Substitutions in a nanobody designed against a tetratricopeptide repeat protein

The target is a tetratricopeptide repeat protein from the Terrabacteria group.

Target sequence: MSDPGSESEPVRRELTTLRERAEAKPDDAEGWYRLGGALDSAGHEAEAMDAYQRVFEIGIEHLAEEDQPQLFVQAGSTVRNLGRLDEARALLETGRVEFPDFQALAAFLALVETSAGRERWAIDLLFDALLNVSEGDGSIRRFHRSLRWYADHLDDDQQDRQER

Starting nanobody, numbered sequentially along the chain: QVQLVESGGGLVQAGGSLRLSCAASGRTSRLFAMGWFRQAPGKEREFVAAIIVAIDYSYYADSVKGRFTISRDNAKNTVYLQMNSLKPEDTAVYYCAANSSAKRLTDPNSVDYWGQGTQVTVSS

Structure prediction before any mutation:
């Protein structure tokens, strides 16, 4: 209990229920995944990672398809909150390779890079994500080429300044 | 593109120890998990131990828990298997295995890359 007086009785009951379900079916990846999410939301990041480790041991192919990329977001975010930035980066990068269209992975990787003092890399990630989800937004599509150029030249002050 | 090279196998007395190494080379930046399998004559290849590289999390087959330890040298892309309290039933060819995906490493049909194997023989 890391937040005295704030964890409600319904949250405690939910955690107990989810833990009992996961322990009763220890090879059920979905059970550990649900427990991990609830533990993380309740601020129990270390315990959440224990649950996510069980999911990785079982294998992500045993999660529902919609939960598979979310596992990487949630585990990466949890590990970032624990201050383990290199591990968070590795998880989110693996998720991005496996699920290249799931742009929340890029967004959370940008949070990791910001925490690591790599803000230029974080901005590049966010522009890539923005430009990849712009298909249904005419304003982003209209400026796509210009935004791509500026994102690619964030550190090129001399050339950009000289041409203006 | 990933190549796995095992070393450290040999002959050892029951109760003894060996340390196996597996060096990964090539496009190793995206390896998610590395581990070890073994195959005794006439038997199926069976899971021994794995490490999830991203989070430094290790897990083991029940038959080796408490006796074997898997570890990694991140700087050298090398995984080790420390085998203690060896028994004659540990005699096998030991194979390094690796996956680029987060698929289950315990299933040999899901392994992306295999090493060539190193023989471990435990005498009575």
């Amino acid at each position: 209990m890391s937040d005295p007086g704030s964890e409600s009785e319904p949250v405690r009951r939910e955690l107990t229920t989810l833990r009992e379900r996961a322990e009763a079916k220890p090879d059920d990846a979905e059970g550990w995944y649900r427990l991990g999410g609830a533990l993380d939301s309740a601020g129990h990041e270390a315990e959440a990672m224990d649950a996510y480790q069980r999911v990785f041991e079982i294998g992500i192919e045993h999660l529902a398809e919609e939960d598979q990329p979310q596992l990487f977001v949630q585990a990466g975010s949890t590990v970032r909150n624990l201050g383990r930035l290199d591990e968070a980066r590795a998880l989110l990068e693996t998720g991005r390779v496996e699920f290249p269209d799931f742009q929340a992975l890029a967004a959370f990787l940008a949070l990791v890079e910001t925490s690591a003092g790599r803000e230029r890399w974080a901005i590049d990630l966010l522009f890539d994500a923005l430009l990849n989800v712009s298909e249904g937004d005419g304003s982003i599509r209209r400026f796509h080429r210009s935004l791509r150029w500026y994102a690619d030249h964030l550190d090129d002050d001399q050339q950009d300044r000289q041409e203006r | 593109q990933v190549q796995l090279v095992e070393s450290g196998g040999g002959l050892v007395q029951a109760g003894g120890s060996l340390r196996l190494s597996c060096a990964a080379s090539g496009r190793t930046s995206r390896l998610f998990a590395m581990g070890w399998f073994r195959q005794a004559p006439g038997k199926e290849r069976e899971f021994v131990a794995a490490i999830i590289v991203a989070i430094d999390y290790s897990y083991y087959a029940d038959s080796v828990k408490g006796r074997f330890t898997i570890s990694r040298d991140n700087a050298k892309n090398t995984v080790y298997l420390q085998m203690n309290s060896l028994k004659p039933e540990d005699t096998a060819v030991y194979y390094c295995a690796a996956n680029s995906s987060a698929k289950r490493l315990t299933d040999p049909n899901s392994v992306d890359y295999w090493g060539q194997g190193t023989q471990v023989t435990v005498s009575s």

All structures, and the direction of every change in binding, are computational predictions that no measurement has confirmed.

The first round makes the substitution Arg104→Ala in CDR3 of the nanobody, and the variant ranks better than the starting design. Arginine lies against target Ile58 and forms a backbone hydrogen bond to target Glu61. Alanine gives up the packing but keeps the bond, which suggests that the long, flexible side chain costs more to hold in place than its contact returns. The Ala104 variant becomes the current lead.

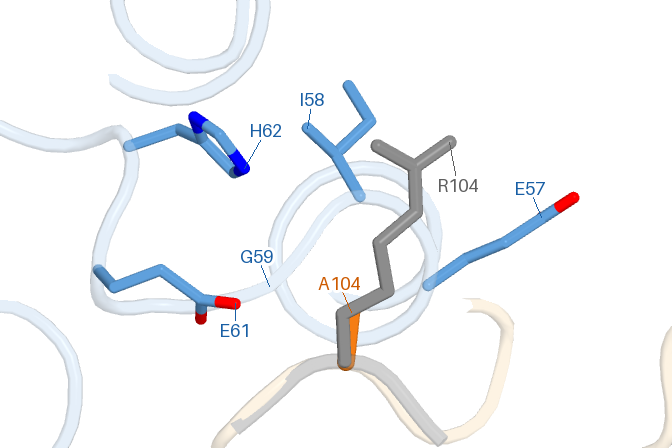
Arg104→Ala beside target residues Glu57 to His62, with the old side chain in gray, the new one in orange and the target's residues in blue. Only one of the repeated predictions is pictured each time, with dashes for its possible hydrogen bonds; the discussion ignores those that don't recur across predictions.

The second round combines Phe32→Tyr, Tyr59→Ser and Ser110→Asn, and predicted binding is greatly reduced. In CDR1, Phe32 rests on target Phe56 and Thr94, whereas tyrosine keeps only Thr94. Ser59 still meets target Glu57, and Asn110 gains a hydrogen bond to target Glu61, but the nanobody shifts and its Ala102 loses a main-chain hydrogen bond with target Ile60. A hydroxyl at position 32 may suit the nonpolar surroundings poorly, although its effect is not isolated.

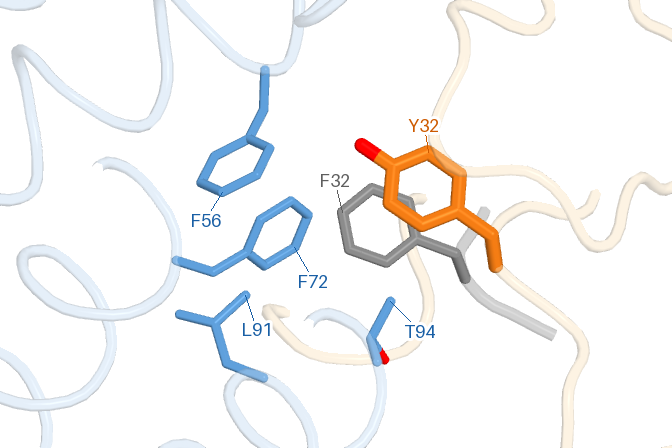
Phe32→Tyr with target Phe56, Phe72, Leu91 and Thr94.

With Phe32→Trp, Ser101→Gln and Ala102→Tyr, the design ranks far lower than the current lead. In the lead, Ser101 only grazes target Glu98, while Ala102 sits against target Ile60 and Phe72 and bonds through its backbone to target Ile60 and Glu98. The variant cannot be placed reliably on the target. Enlarging all three side chains at once may crowd this region.

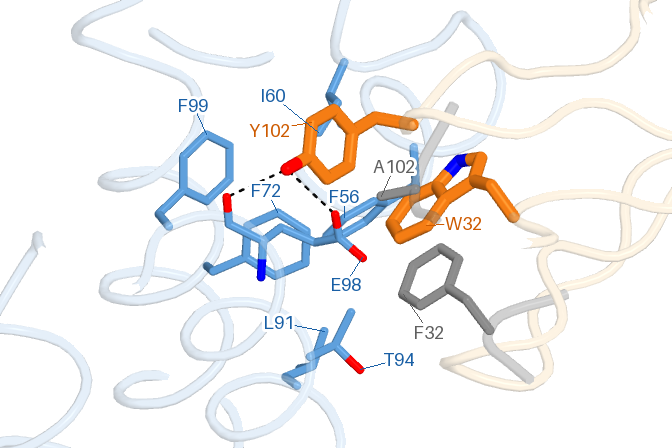
Ala102→Tyr and Phe32→Trp among target Phe56, Ile60, Phe72, Leu91, Thr94, Glu98 and Phe99.

Next, Tyr57→Phe, Ala104→Tyr and Ser110→Arg are together predicted to weaken binding. Without its hydroxyl, CDR2 residue 57 loses the hydrogen bond to target Glu57, though the ring keeps target Gln53 and reaches Met49. Tyr104 adds packing against target Glu61, and Arg110 finds no lasting partner. Elsewhere Ala102 loses both its bond and its packing with target Ile60, and Lys103 moves from target Glu61 to Ile60. New contacts, from Phe32 to target Phe72 and from Ser101 to target Glu98, apparently do not compensate.

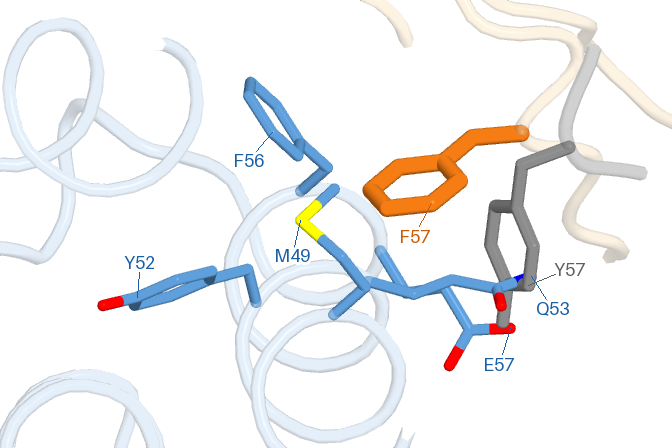
Tyr57→Phe near target Met49, Tyr52, Gln53, Phe56 and Glu57.

The single substitution Ala102→Phe ranks worse than the current lead. The ring spreads over target Ile60, Glu61, Gln68, Glu98 and Phe99, but alanine's backbone hydrogen bonds to Ile60 and Glu98 disappear, as does its contact with Phe72. Nanobody Phe32 and Ile55 gain packing on target Phe72 and Phe56, respectively. In this background, a broader side-chain contact seems a poor exchange for the bonds that hold the CDR3 backbone.

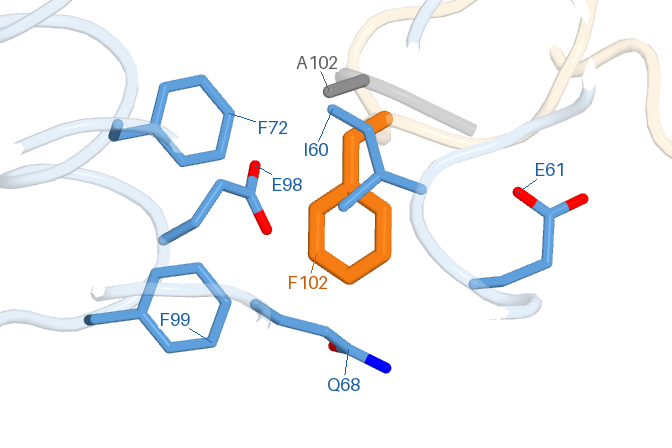
Ala102→Phe with target Ile60, Glu61, Gln68, Phe72, Glu98 and Phe99.

In the sixth round, Ile52→Phe in CDR2 is predicted to destabilize the complex markedly. Both side chains lie against target Phe56, so the differences appear elsewhere. Nanobody Ile55 leaves target Met49 for Glu87, the backbone of nanobody Asp56 bonds to that same glutamate, and Ala102 again loses its bond with target Ile60. The larger, rigid ring probably alters how the loops are seated.

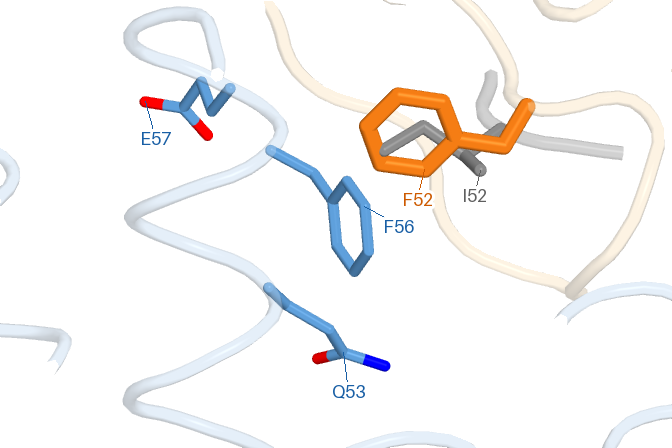
Ile52→Phe beside target Gln53, Phe56 and Glu57.

Tyr59→Asp, also in CDR2, ranks far worse. The tyrosine leans on target Glu57, whereas the aspartate variant has no dependable bound arrangement. A likely reason is that it removes a broad ring and brings a negative charge close to a glutamate, on an already acidic surface.

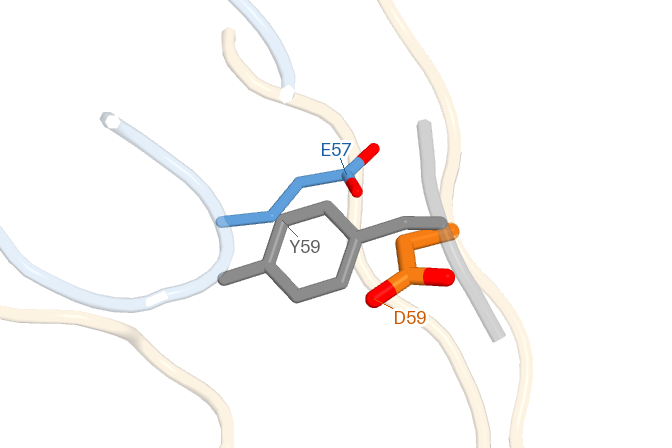
Tyr59→Asp next to target Glu57.

The eighth round tests Ile55→Asp, and predicted binding falls sharply. Ile55 of CDR2 contacts the hydrophobic side chains of target Met49 and Leu91. The variant's contacts are uncertain, but burying a carboxylate here would be expected to strip away its water without supplying a polar partner.

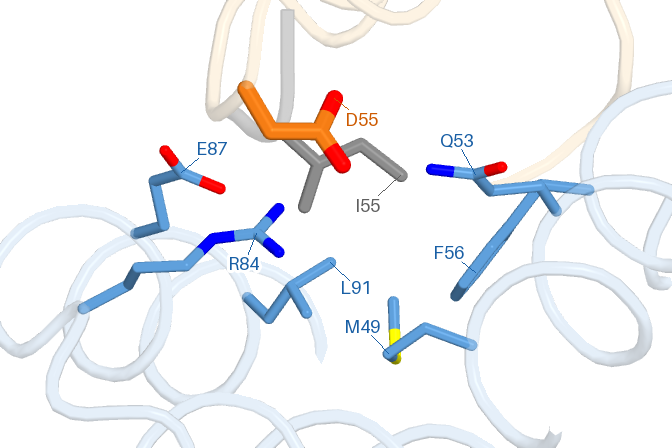
Ile55→Asp laid onto the earlier design's pose, with target Met49, Gln53, Phe56, Arg84, Glu87 and Leu91.

Ile52→Lys is predicted to weaken binding severely. It puts a long, charged side chain where isoleucine meets target Phe56, and no convincing complex emerges. Although target Glu57 is nearby, the position appears to need a compact nonpolar shape, a reading that also fits the result with phenylalanine.

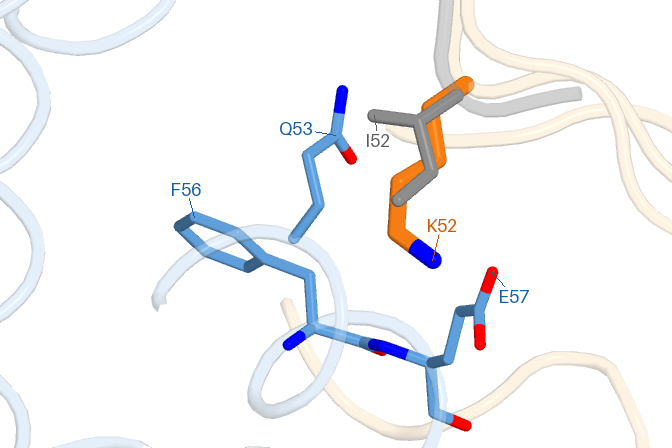
Ile52→Lys with target Gln53, Phe56 and Glu57.

The tenth round brings together Ser100→Gly, Ala104→Tyr and Ser110→Thr in CDR3, and the variant ranks much lower. In the current lead the serines only brush target Glu98 and Glu61, respectively, and Ala104 bonds to Glu61 through its backbone. These light contacts do not explain why the variant lacks a well-defined placement. Tyr104 has now appeared in two lower-ranked designs, though never alone.

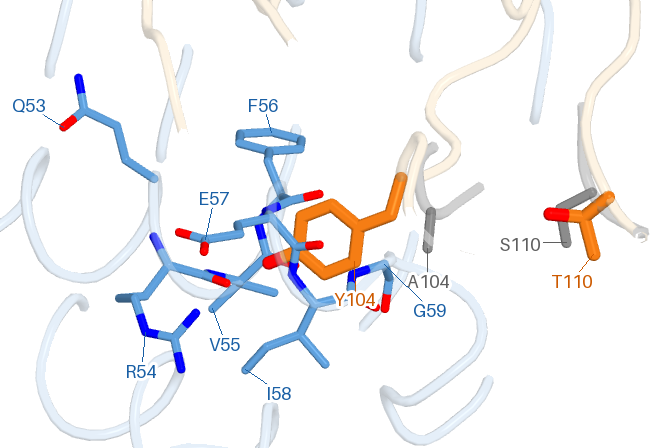
Ala104→Tyr and Ser110→Thr superimposed on the earlier design's pose, alongside target residues Gln53 to Gly59.

When Ile55→Thr, Tyr59→Leu and Ser110→Gly are made together, predicted binding is strongly reduced. The model gives no trustworthy contacts for this variant. Threonine offers less nonpolar surface to target Met49 and Leu91, leucine lacks the flat ring that meets target Glu57, and glycine may loosen CDR3. Any of these could contribute.

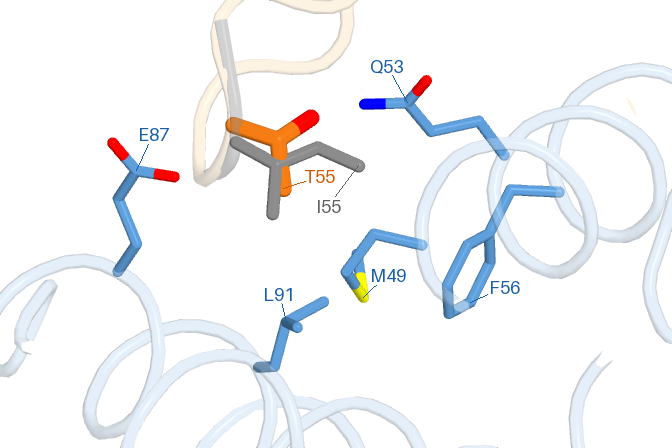
Ile55→Thr laid onto the earlier design's pose, near target Met49, Gln53, Phe56, Glu87 and Leu91.

The combination of Ile52→Tyr, Ala102→Asn and Lys103→Gln ranks far worse, so the current lead still carries only Arg104→Ala. The variant's position on the target is unresolved. It plausibly suffers from a bulky ring against target Phe56, a polar amide beside target Ile60 and Phe72, and the loss of a positive charge next to target Glu61, but their shares cannot be separated.

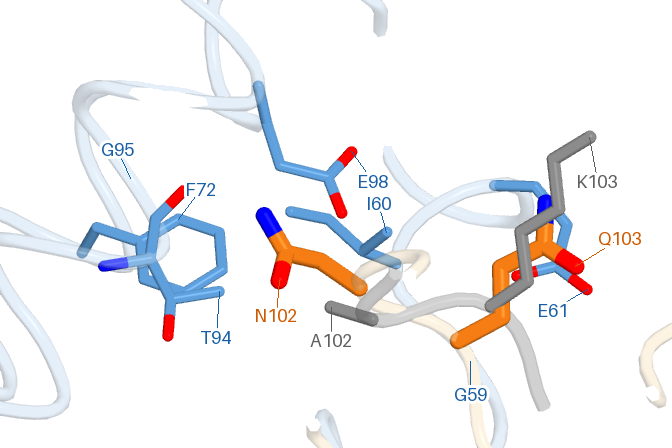
Ala102→Asn and Lys103→Gln overlaid on the earlier design's pose, with target residues including Ile60, Glu61, Phe72 and Glu98.

The thirteenth round introduces Phe32→Trp, Asp56→Ser and Ala102→Phe, which together are predicted to strengthen binding. Trp32 keeps target Phe56 and Thr94 and extends to Ile60, Phe72 and Leu91, its larger ring covering more of the hydrophobic patch between the helices. Phe102 retains the main-chain bond with target Ile60 and the packing on Ile60 and Phe72. It gives up the backbone bond to target Glu98 but now lies against that residue, Thr94 and Phe99. Nanobody Ile55 trades target Met49 for Phe56 and Glu87, Tyr57 adds packing on target Glu57, and Ala104 loses its bond to target Glu61.

Phe102 alone ranks worse and loses the Ile60 bond, so its effect seems to depend on its companions, perhaps because Trp32 helps to seat it. Nanobody residue 56 has no persistent contact before or after, though removing a negative charge near an acidic target could help. No single substitution can take the credit, and all three pass into the current lead.

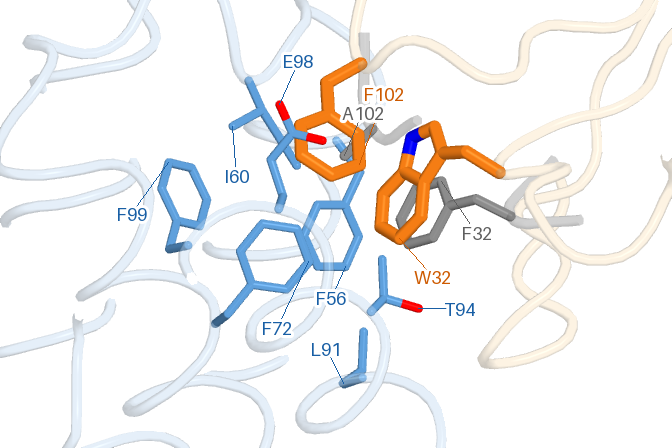
Ala102→Phe and Phe32→Trp among target Phe56, Ile60, Phe72, Leu91, Thr94, Glu98 and Phe99.

On this background, Val53→Leu, Tyr57→Ser and Asn99→Thr rank far lower. Nanobody residues 53 and 99 make no sustained contact in either form. Ser57 and the backbone of nanobody Ser58 form hydrogen bonds to target Gln53, but the tyrosine's packing and bond with target Glu57 are gone. Arg30 also leaves target Val97, and Phe102 loses its bond with target Ile60. Removal of the ring is the most direct explanation, although the other substitutions could reshape the loops.

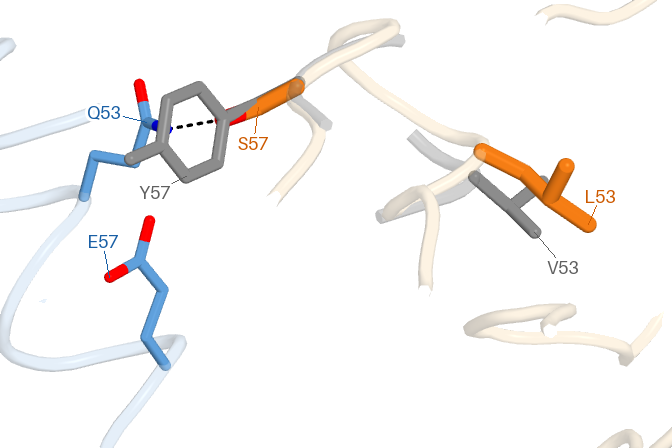
Tyr57→Ser and Val53→Leu with target Gln53 and Glu57.

Ile55→His is predicted to destabilize the complex greatly. In the current lead, the isoleucine fits against target Phe56, Glu87 and Leu91; with histidine, no reliable binding mode is found. A flat, polar imidazole is probably a poor replacement for a branched hydrocarbon, consistent with the results for aspartate and for the combination containing threonine.

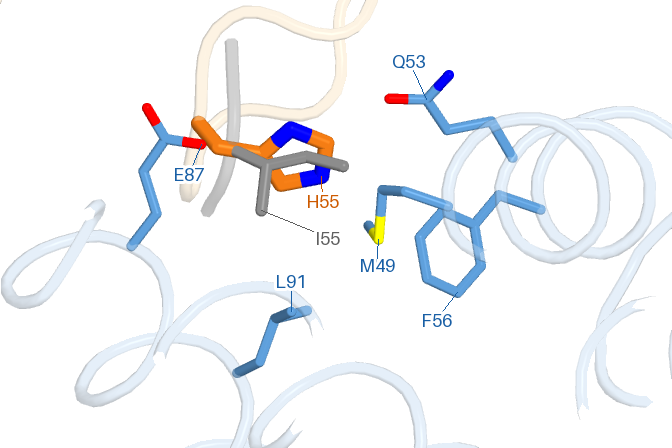
Ile55→His laid onto the earlier design's pose, with target Met49, Gln53, Phe56, Glu87 and Leu91.

The sixteenth round makes Ile52→Leu, Asn99→Thr and Ala104→Arg, and the design ranks much worse than the current lead. In the lead, Ile52 contacts target Phe56 and Ala104 skims target Glu57, Ile58, Gly59 and Glu61; the variant's contacts cannot be assigned with confidence. Restoring arginine reverses a favorable substitution, and leucine's different branching may fit Phe56 less well, but neither effect is isolated here.

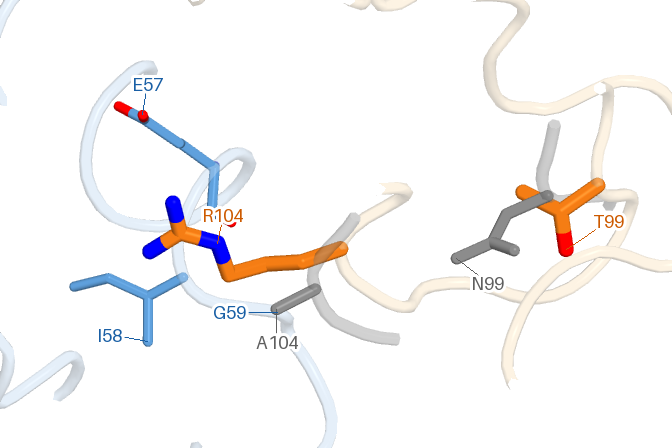
Ala104→Arg and Asn99→Thr with target Glu57, Ile58 and Gly59.

The best design overall is that of the thirteenth round, carrying Phe32→Trp, Asp56→Ser, Ala102→Phe and Arg104→Ala. It ranks better than the starting nanobody, and its interface is predicted with confidence.

Final sequence: QVQLVESGGGLVQAGGSLRLSCAASGRTSRLWAMGWFRQAPGKEREFVAAIIVAISYSYYADSVKGRFTISRDNAKNTVYLQMNSLKPEDTAVYYCAANSSFKALTDPNSVDYWGQGTQVTVSS

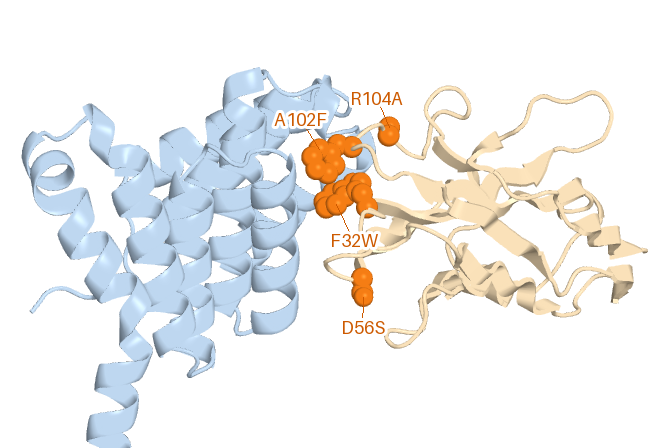
The whole final complex, with the target in pale blue, the nanobody in pale orange and the side chains that differ from the start as orange spheres.

The predictions favor a binder that covers the target's hydrophobic patch of Phe56, Ile60, Phe72 and Leu91 while keeping the main-chain bond between binder residue 102 and target Ile60, since every variant seen to lose that bond ranks lower. Trp32 and Phe102 achieve this when introduced together with Ser56. Isoleucine is preferred at binder positions 52 and 55, with Ala54 lying against target Ala90 and Leu91. Around this core, the target's glutamates are met by aromatic or basic side chains: Tyr57 and Tyr59 at Glu57, Lys103 at Glu61, and Arg30 in a salt bridge with Glu98. Binder position 104 does better with alanine than with arginine. The predictions disfavor rings or a charge at 52, polar side chains at 55, an acid at 59, combinations that remove Tyr57, and enlarging residue 102 at the expense of its backbone bond to Ile60.